Our target was the DUF937 domain-containing protein from Komagataeibacter.

Target sequence: MSGIFDNVMGKLGELADATGLSQQVHGYLARFLTPDTINTLLAQAEQAGLGDKVRSWIGDGHNLPITPDELRTLLDNQQVQAMIDRTGLPAATILPVLAHLLPEAVNAQTPQGSVPPKTA

Starting binder: SKKKLRRLERRLEKILEEVDEDYDDDDEDNDLIDRLADIAKQIFREADRAYGPRRARRAKRRALSKVATAFQKLIERYERRRNQ

Folding the sequences together gives this model.
Amino acid sequence: MSGIFDNVMGKLGELADATGLSQQVHGYLARFLTPDTINTLLAQAEQAGLGDKVRSWIGDGHNLPITPDELRTLLDNQQVQAMIDRTGLPAATILPVLAHLLPEAVNAQTPQGSVPPKTA
Amino acid sequence: SKKKLRRLERRLEKILEEVDEDYDDDDEDNDLIDRLADIAKQIFREADRAYGPRRARRAKRRALSKVATAFQKLIERYERRRNQ
């Protein structure tokens, strides 16, 4: 509604849903997000100045949004490359979809408002 | 039909050429975003009519990739305008 960014993100979400890309990205996130990777993500977010956003995804409140550019700063190159390799799509396609889906995916993996402990 | 799909794909390419022009106007960028989304949806529907499921999916993802690339260019131009 309020600008170029919001219009792009809304339209891209609709198109990703229509092509099944959202479901594919959901599948990757369900496998990618473990207690170890969520803790790593939070540590990277703290160093990048994005800690409030990732903590909101873990907590019980509403999820703060993240932009594709912020997400690129949050993720290191290996994390981004792994997603490109698994999907076969370029970062320009993946990052906006991931920015849309990641907050809910992290929230779903942290149902008690905290990162589950890793077993042994 | 395959003829209609090719016509829609040519329309997409023309819109992509407009994105590559150096516009510094939010109204023009929003118009491009809306037109890109609309033509992509038309391509999706026509790919489903023209092809079987696997080939239709490939055509739809090609169109999506092109549109996503254009969207990123428009975001970058918008952010440059805001930062001067």

Every structure and effect I report came from computed prediction, and none was measured.

## Mutant 1

With N30Y/S65N/I75K, predicted binding was far worse than for the starting binder, our current lead. The binder's N30 had hydrogen-bonded to target N7, S65 had grazed target P90 and T93, and I75 had rested on target F5 and V8. No reliable complex emerged. A charge against those greasy residues may have been costly, but we could not separate the three substitutions.

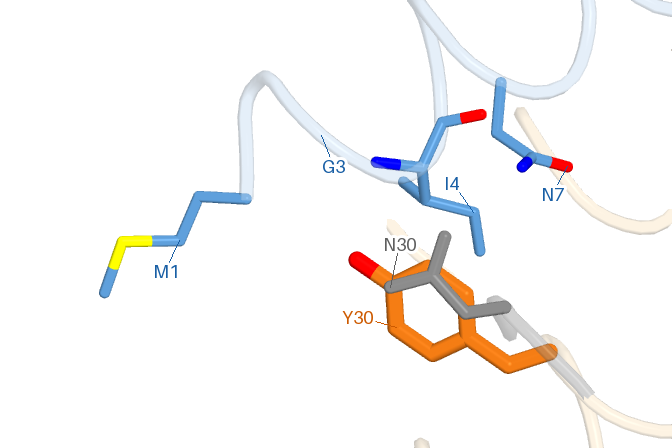
N30Y near target M1, G3, I4 and N7, with the old side chain gray, the new one orange and target residues blue. Dashes in these pictures mark polar contacts in a single prediction; the text goes by what most predictions agree on, which may be fewer bonds.

## Mutant 2

According to the prediction, D26E/N30D/F71I made the binder worse at holding the target. Binder D26 had only brushed target I4, whereas F71 had covered target V8, K11 and L12. The model could not place this mutant convincingly. Losing the ring, or replacing the amide facing target N7 with an acid, might explain that.

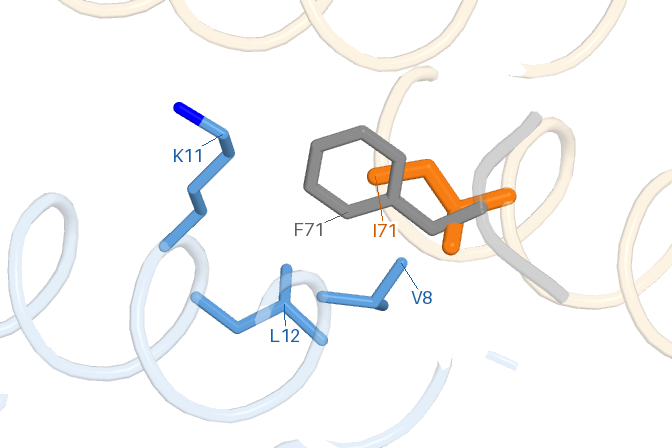
F71I beside target V8, K11 and L12.

## Mutant 3

A37P/F71K/L74F was predicted to reduce affinity sharply, and its position on the target was uncertain. Binder A37 had sat against target K11, while L74 had scarcely reached target I4. Proline could have disrupted the binder's second helix, and lysine at 71 would have brought positive charge toward target K11.

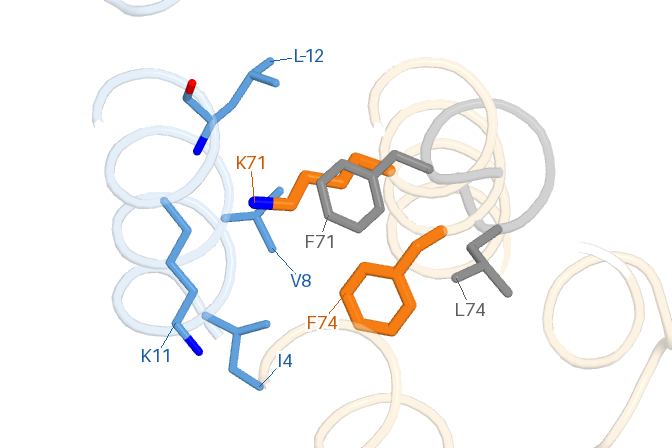
F71K and L74F with target I4, V8, K11 and L12.

## Mutant 4

Given Y78N/E79G, the model expected essentially unaltered binding. Binder N78 still touched target I4, as the tyrosine had, and added a hydrogen bond to target S2. Glycine at 79 removed an acid from beside target D69, while binder L64 lost touch with target T19. With no net gain, we kept the current lead.

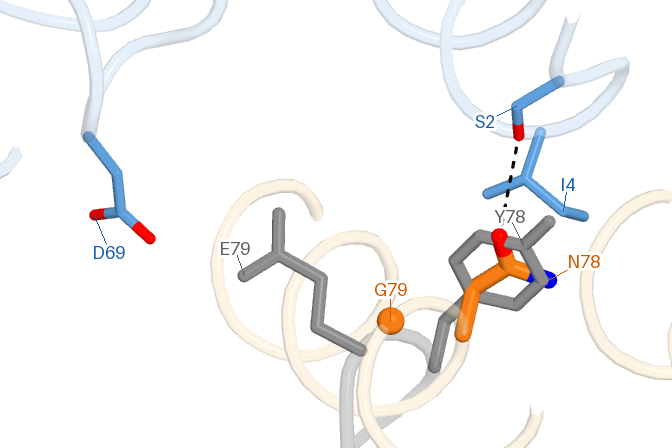
Y78N/E79G with target S2, I4 and D69.

## Mutant 5

The binder with A37R/L64G/E79F was expected to bind far less avidly, and it yielded no trustworthy complex. Binder L64 had nestled among target L15, T19 and L21, and glycine would have left that surface uncovered. Arginine at 37 might also have repelled target K11, while the contribution of binder F79 remained unknown.

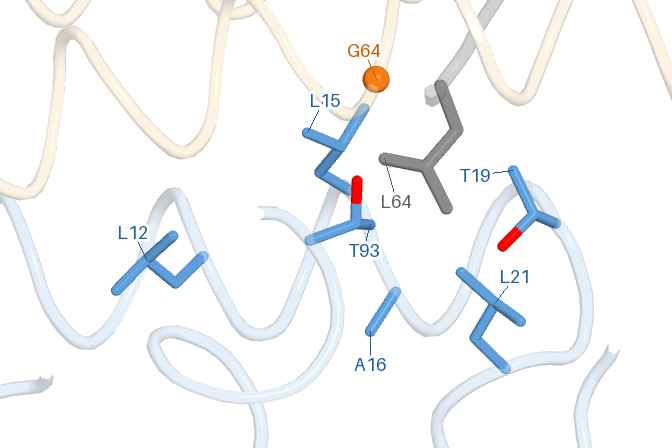
L64G amid target L12, L15, A16, T19, L21 and T93.

## Mutant 6

Following Y78N alone, computed binding was about the same. The asparagine kept the contact with target I4, and binder Q72 gained a hydrogen bond to target D69. Apparently the large ring at 78 was dispensable, though we did not adopt this substitution.

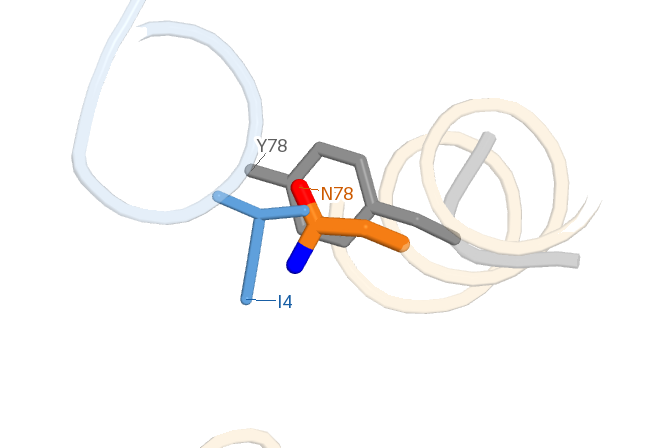
Y78N beside target I4.

## Mutant 7

For I33V/Q72L/Y78S, predicted binding was better, and this became the current lead. At binder position 33, valine kept target N7 and V8 but traded I4 for K11. Binder N30 picked up target I4, which S78 also touched.

Binder Q72 had hardly met target D69 and A92, whereas leucine settled against target P68, A92 and P96. Covering that nonpolar patch plausibly helped, although no mutant isolated its effect.

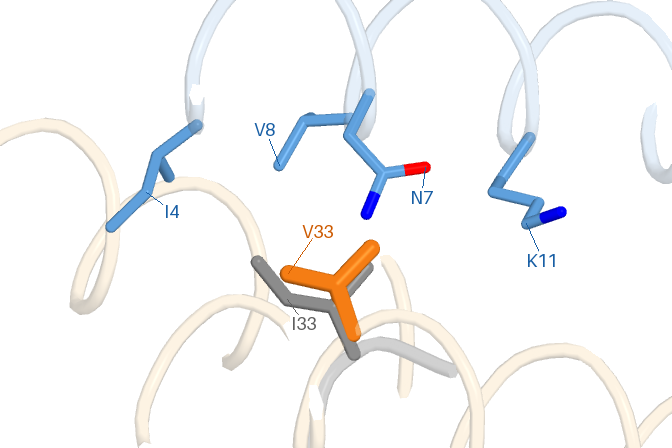
I33V with target I4, N7, V8 and K11.

## Mutant 8

According to the prediction, K3R/F44A/F71Y left the binder no better or worse at holding the target, so we set it aside. Binder position 3 made no lasting contact either way, and Y71 kept the phenylalanine's partners, target V8, K11 and L12.

Shrinking binder F44 gave up target L15 and left only glancing contact with A18 and T19. Meanwhile, binder K41, K60 and V67 gained packing against target E14, T19 and L15, respectively, which may have compensated.

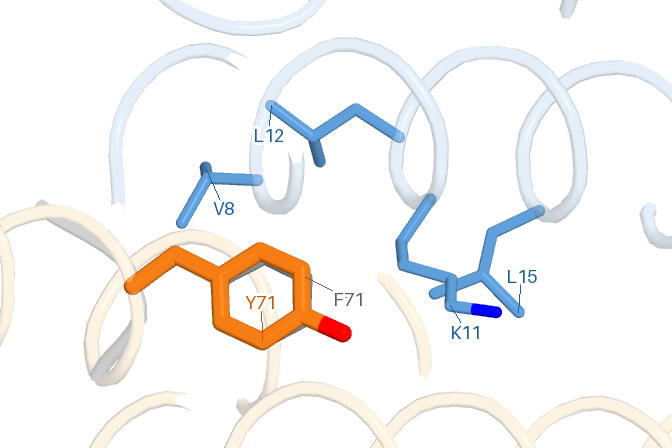
F71Y with target V8, K11, L12 and L15.

## Mutant 9

D34Y was predicted to roughly preserve affinity. The binder's aspartate had formed a hydrogen bond to target N7 and a salt bridge with target K11. Tyrosine lost both and leaned on that lysine instead, perhaps a fair exchange. The current lead stood.

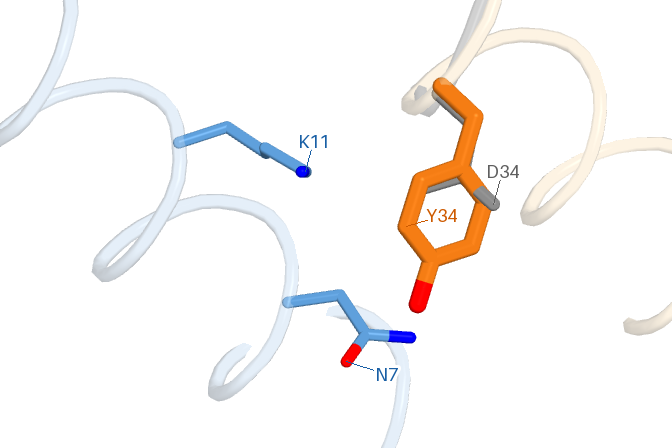
D34Y beside target N7 and K11.

## Mutant 10

Given V33Y/L64R/S78A, the model expected greatly diminished binding and offered no dependable arrangement. Binder V33 had fitted against target N7, V8 and K11, where tyrosine may have been too bulky. Arginine at 64 would have brought charge to the largely nonpolar patch of target L15, T19, L21 and T93. We could not isolate the effect of alanine at 78, opposite target I4.

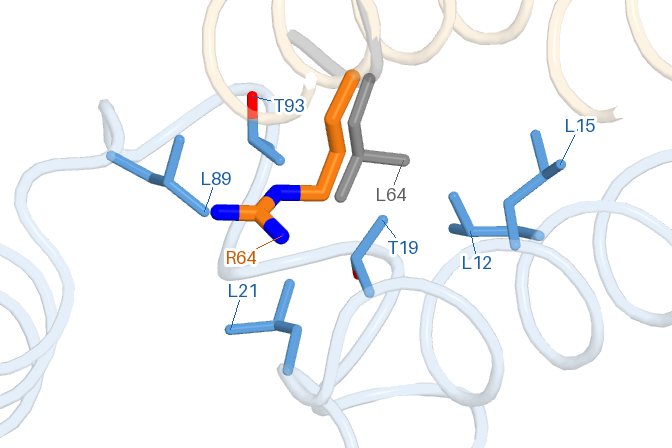
L64R, laid onto the earlier design's pose, with target L12, L15, T19, L21, L89 and T93.

## Mutant 11

The binder with E76R was expected to bind more avidly, and it became the current lead. The glutamate had made no steady contact, but arginine formed a salt bridge with target D69. This was a lone substitution, so the gain belonged to it. The charge pairing probably outweighed binder L72 losing contact with target A92.

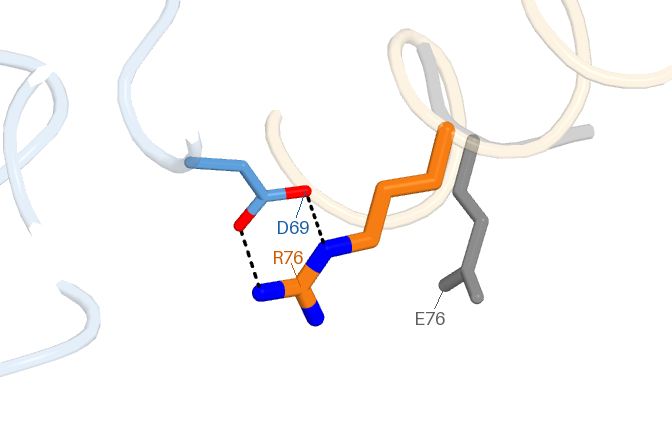
E76R with target D69.

## Mutant 12

Following A37E/L64S/F71W, computed binding was much reduced, with no credible placement on the target. Glutamate at 37 might have paired with target K11, but serine at 64 would have withdrawn hydrophobic cover from target L15 and L21. Tryptophan at 71 may also have crowded target V8, K11 and L12.

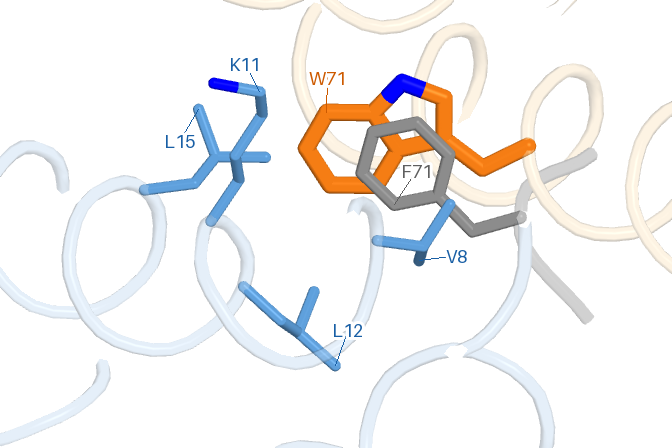
F71W against target V8, K11, L12 and L15.

## Mutant 13

For D34N, predicted binding about equalled that of the current lead, which we retained. Asparagine kept the hydrogen bond to target N7 but lost the salt bridge with K11, suggesting again that this bridge was expendable. Binder I75 and R76 gained packing against target P68 and D69, respectively, while binder D29 left target I4.

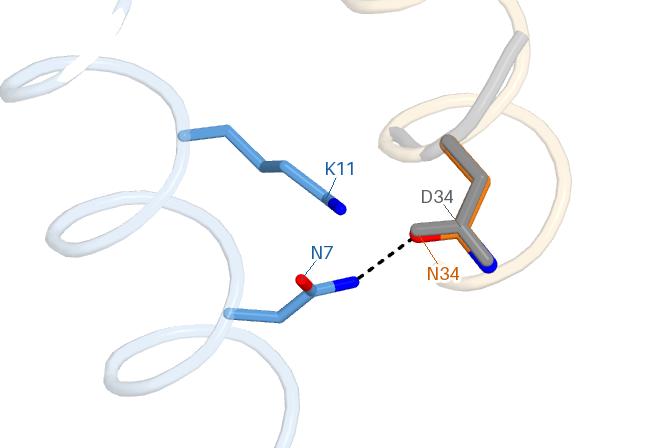
D34N beside target N7 and K11.

## Mutant 14

According to the prediction, K41L made little difference to the binder's hold, and we did not keep it. Leucine maintained the lysine's contact with target L15 but gave up its salt bridge with target E14, while binder I75 reached target P68. That charge pair also seemed optional.

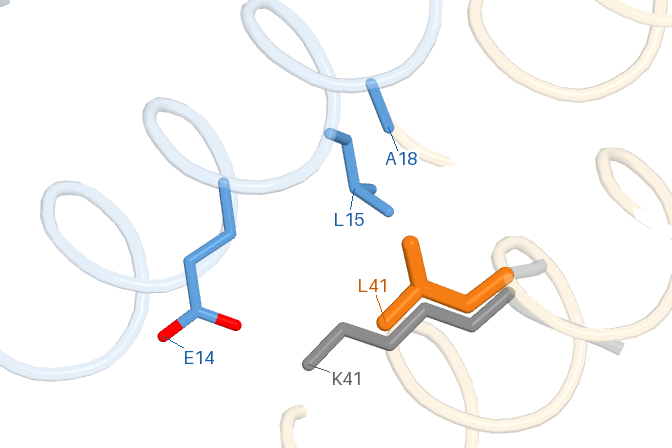
K41L with target E14, L15 and A18.

## Mutant 15

V33F/L72I was predicted to reduce affinity substantially. Binder F33 kept target V8 and K11 but exchanged N7 for I4. Around it, binder N30 lost target I4, and D34 lost its hydrogen bond to target N7. Binder I72 kept target P68 and added P96. I suspected the ring had crowded its neighbours, though the isoleucine could have contributed.

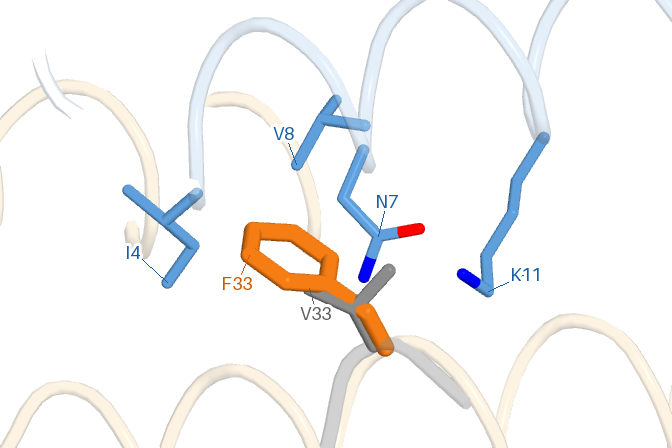
V33F with target I4, N7, V8 and K11.

## Mutant 16

Given D34N/F71Y, the model expected improved binding, and this became the current lead. Binder N34 kept the hydrogen bond to target N7 without the K11 salt bridge, Y71 covered target V8, K11 and L12 as before, and I75 gained target P68.

Both substitutions had appeared in neutral mutants, D34N alone and F71Y with two others. The contacts did not explain the gain, since D34N alone had already brought binder I75 to target P68.

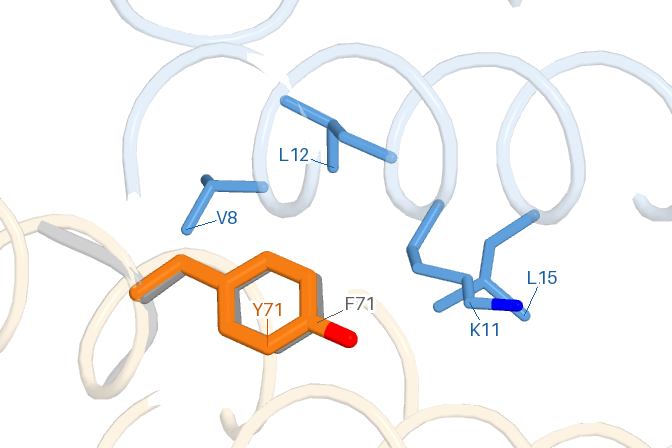
F71Y among target V8, K11, L12 and L15.

## Mutant 17

The binder with V33I/R76K was expected to bind less avidly. Isoleucine added target I4 to the valine's contacts, but binder N30 lost I4 and binder I75 lost target P68. Lysine at 76 kept the salt bridge with target D69 without arginine's additional packing. Either substitution could have been responsible.

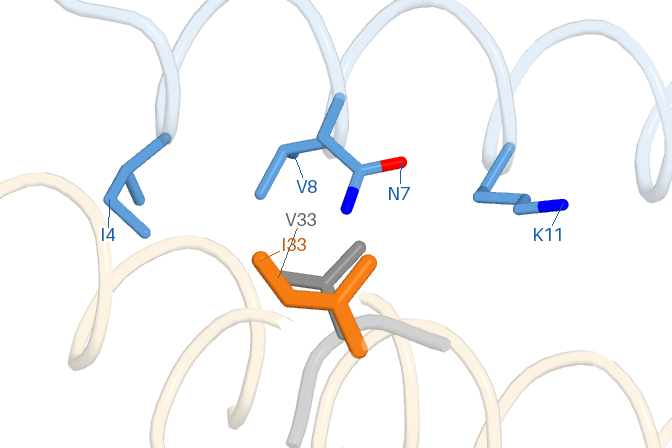
V33I with target I4, N7, V8 and K11.

## What the target wanted

The best design was mutant 16, which carried I33V/D34N/F71Y/Q72L/E76R/Y78S and was predicted to bind far better than the starting binder.

Final binder: SKKKLRRLERRLEKILEEVDEDYDDDDEDNDLVNRLADIAKQIFREADRAYGPRRARRAKRRALSKVATAYLKLIRRSERRRNQ

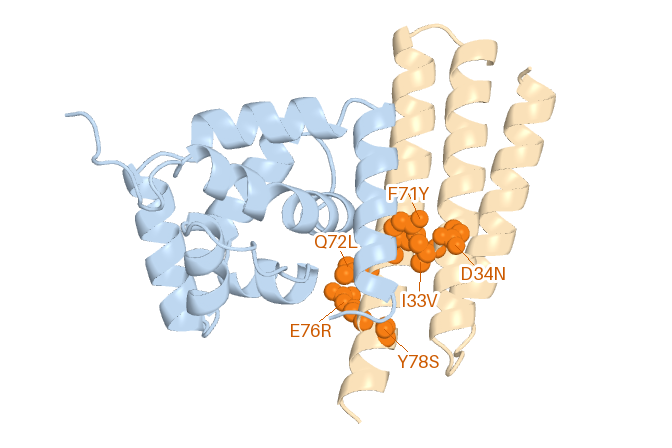
The whole final complex, with the target pale blue, the binder pale orange and side chains that differ from the start as orange spheres.

The predictions favored a hydrophobic face built from the binder's second and third helices. It placed leucine at 64 against target L15 and L21, tyrosine or phenylalanine at 71 against V8, K11 and L12, isoleucine at 75 against F5 and V8, and leucine at 72 against P68. Compact residues, valine at 33 and alanine at 37, fitted beside target K11.

Around that face, the best design offered amides at 30 and 34 to target N7. The most clearly isolated predicted gain came from arginine at 76, paired with target D69. Binder position 78 needed no ring, and the salt bridges from 34 and 41 could each be spared.

The predictions argued against aromatic bulk at 33, proline or charge at 37, glycine, serine or arginine at 64, isoleucine, lysine or tryptophan at 71, and lysine at 75. Each came with other substitutions, so those warnings remained inferences.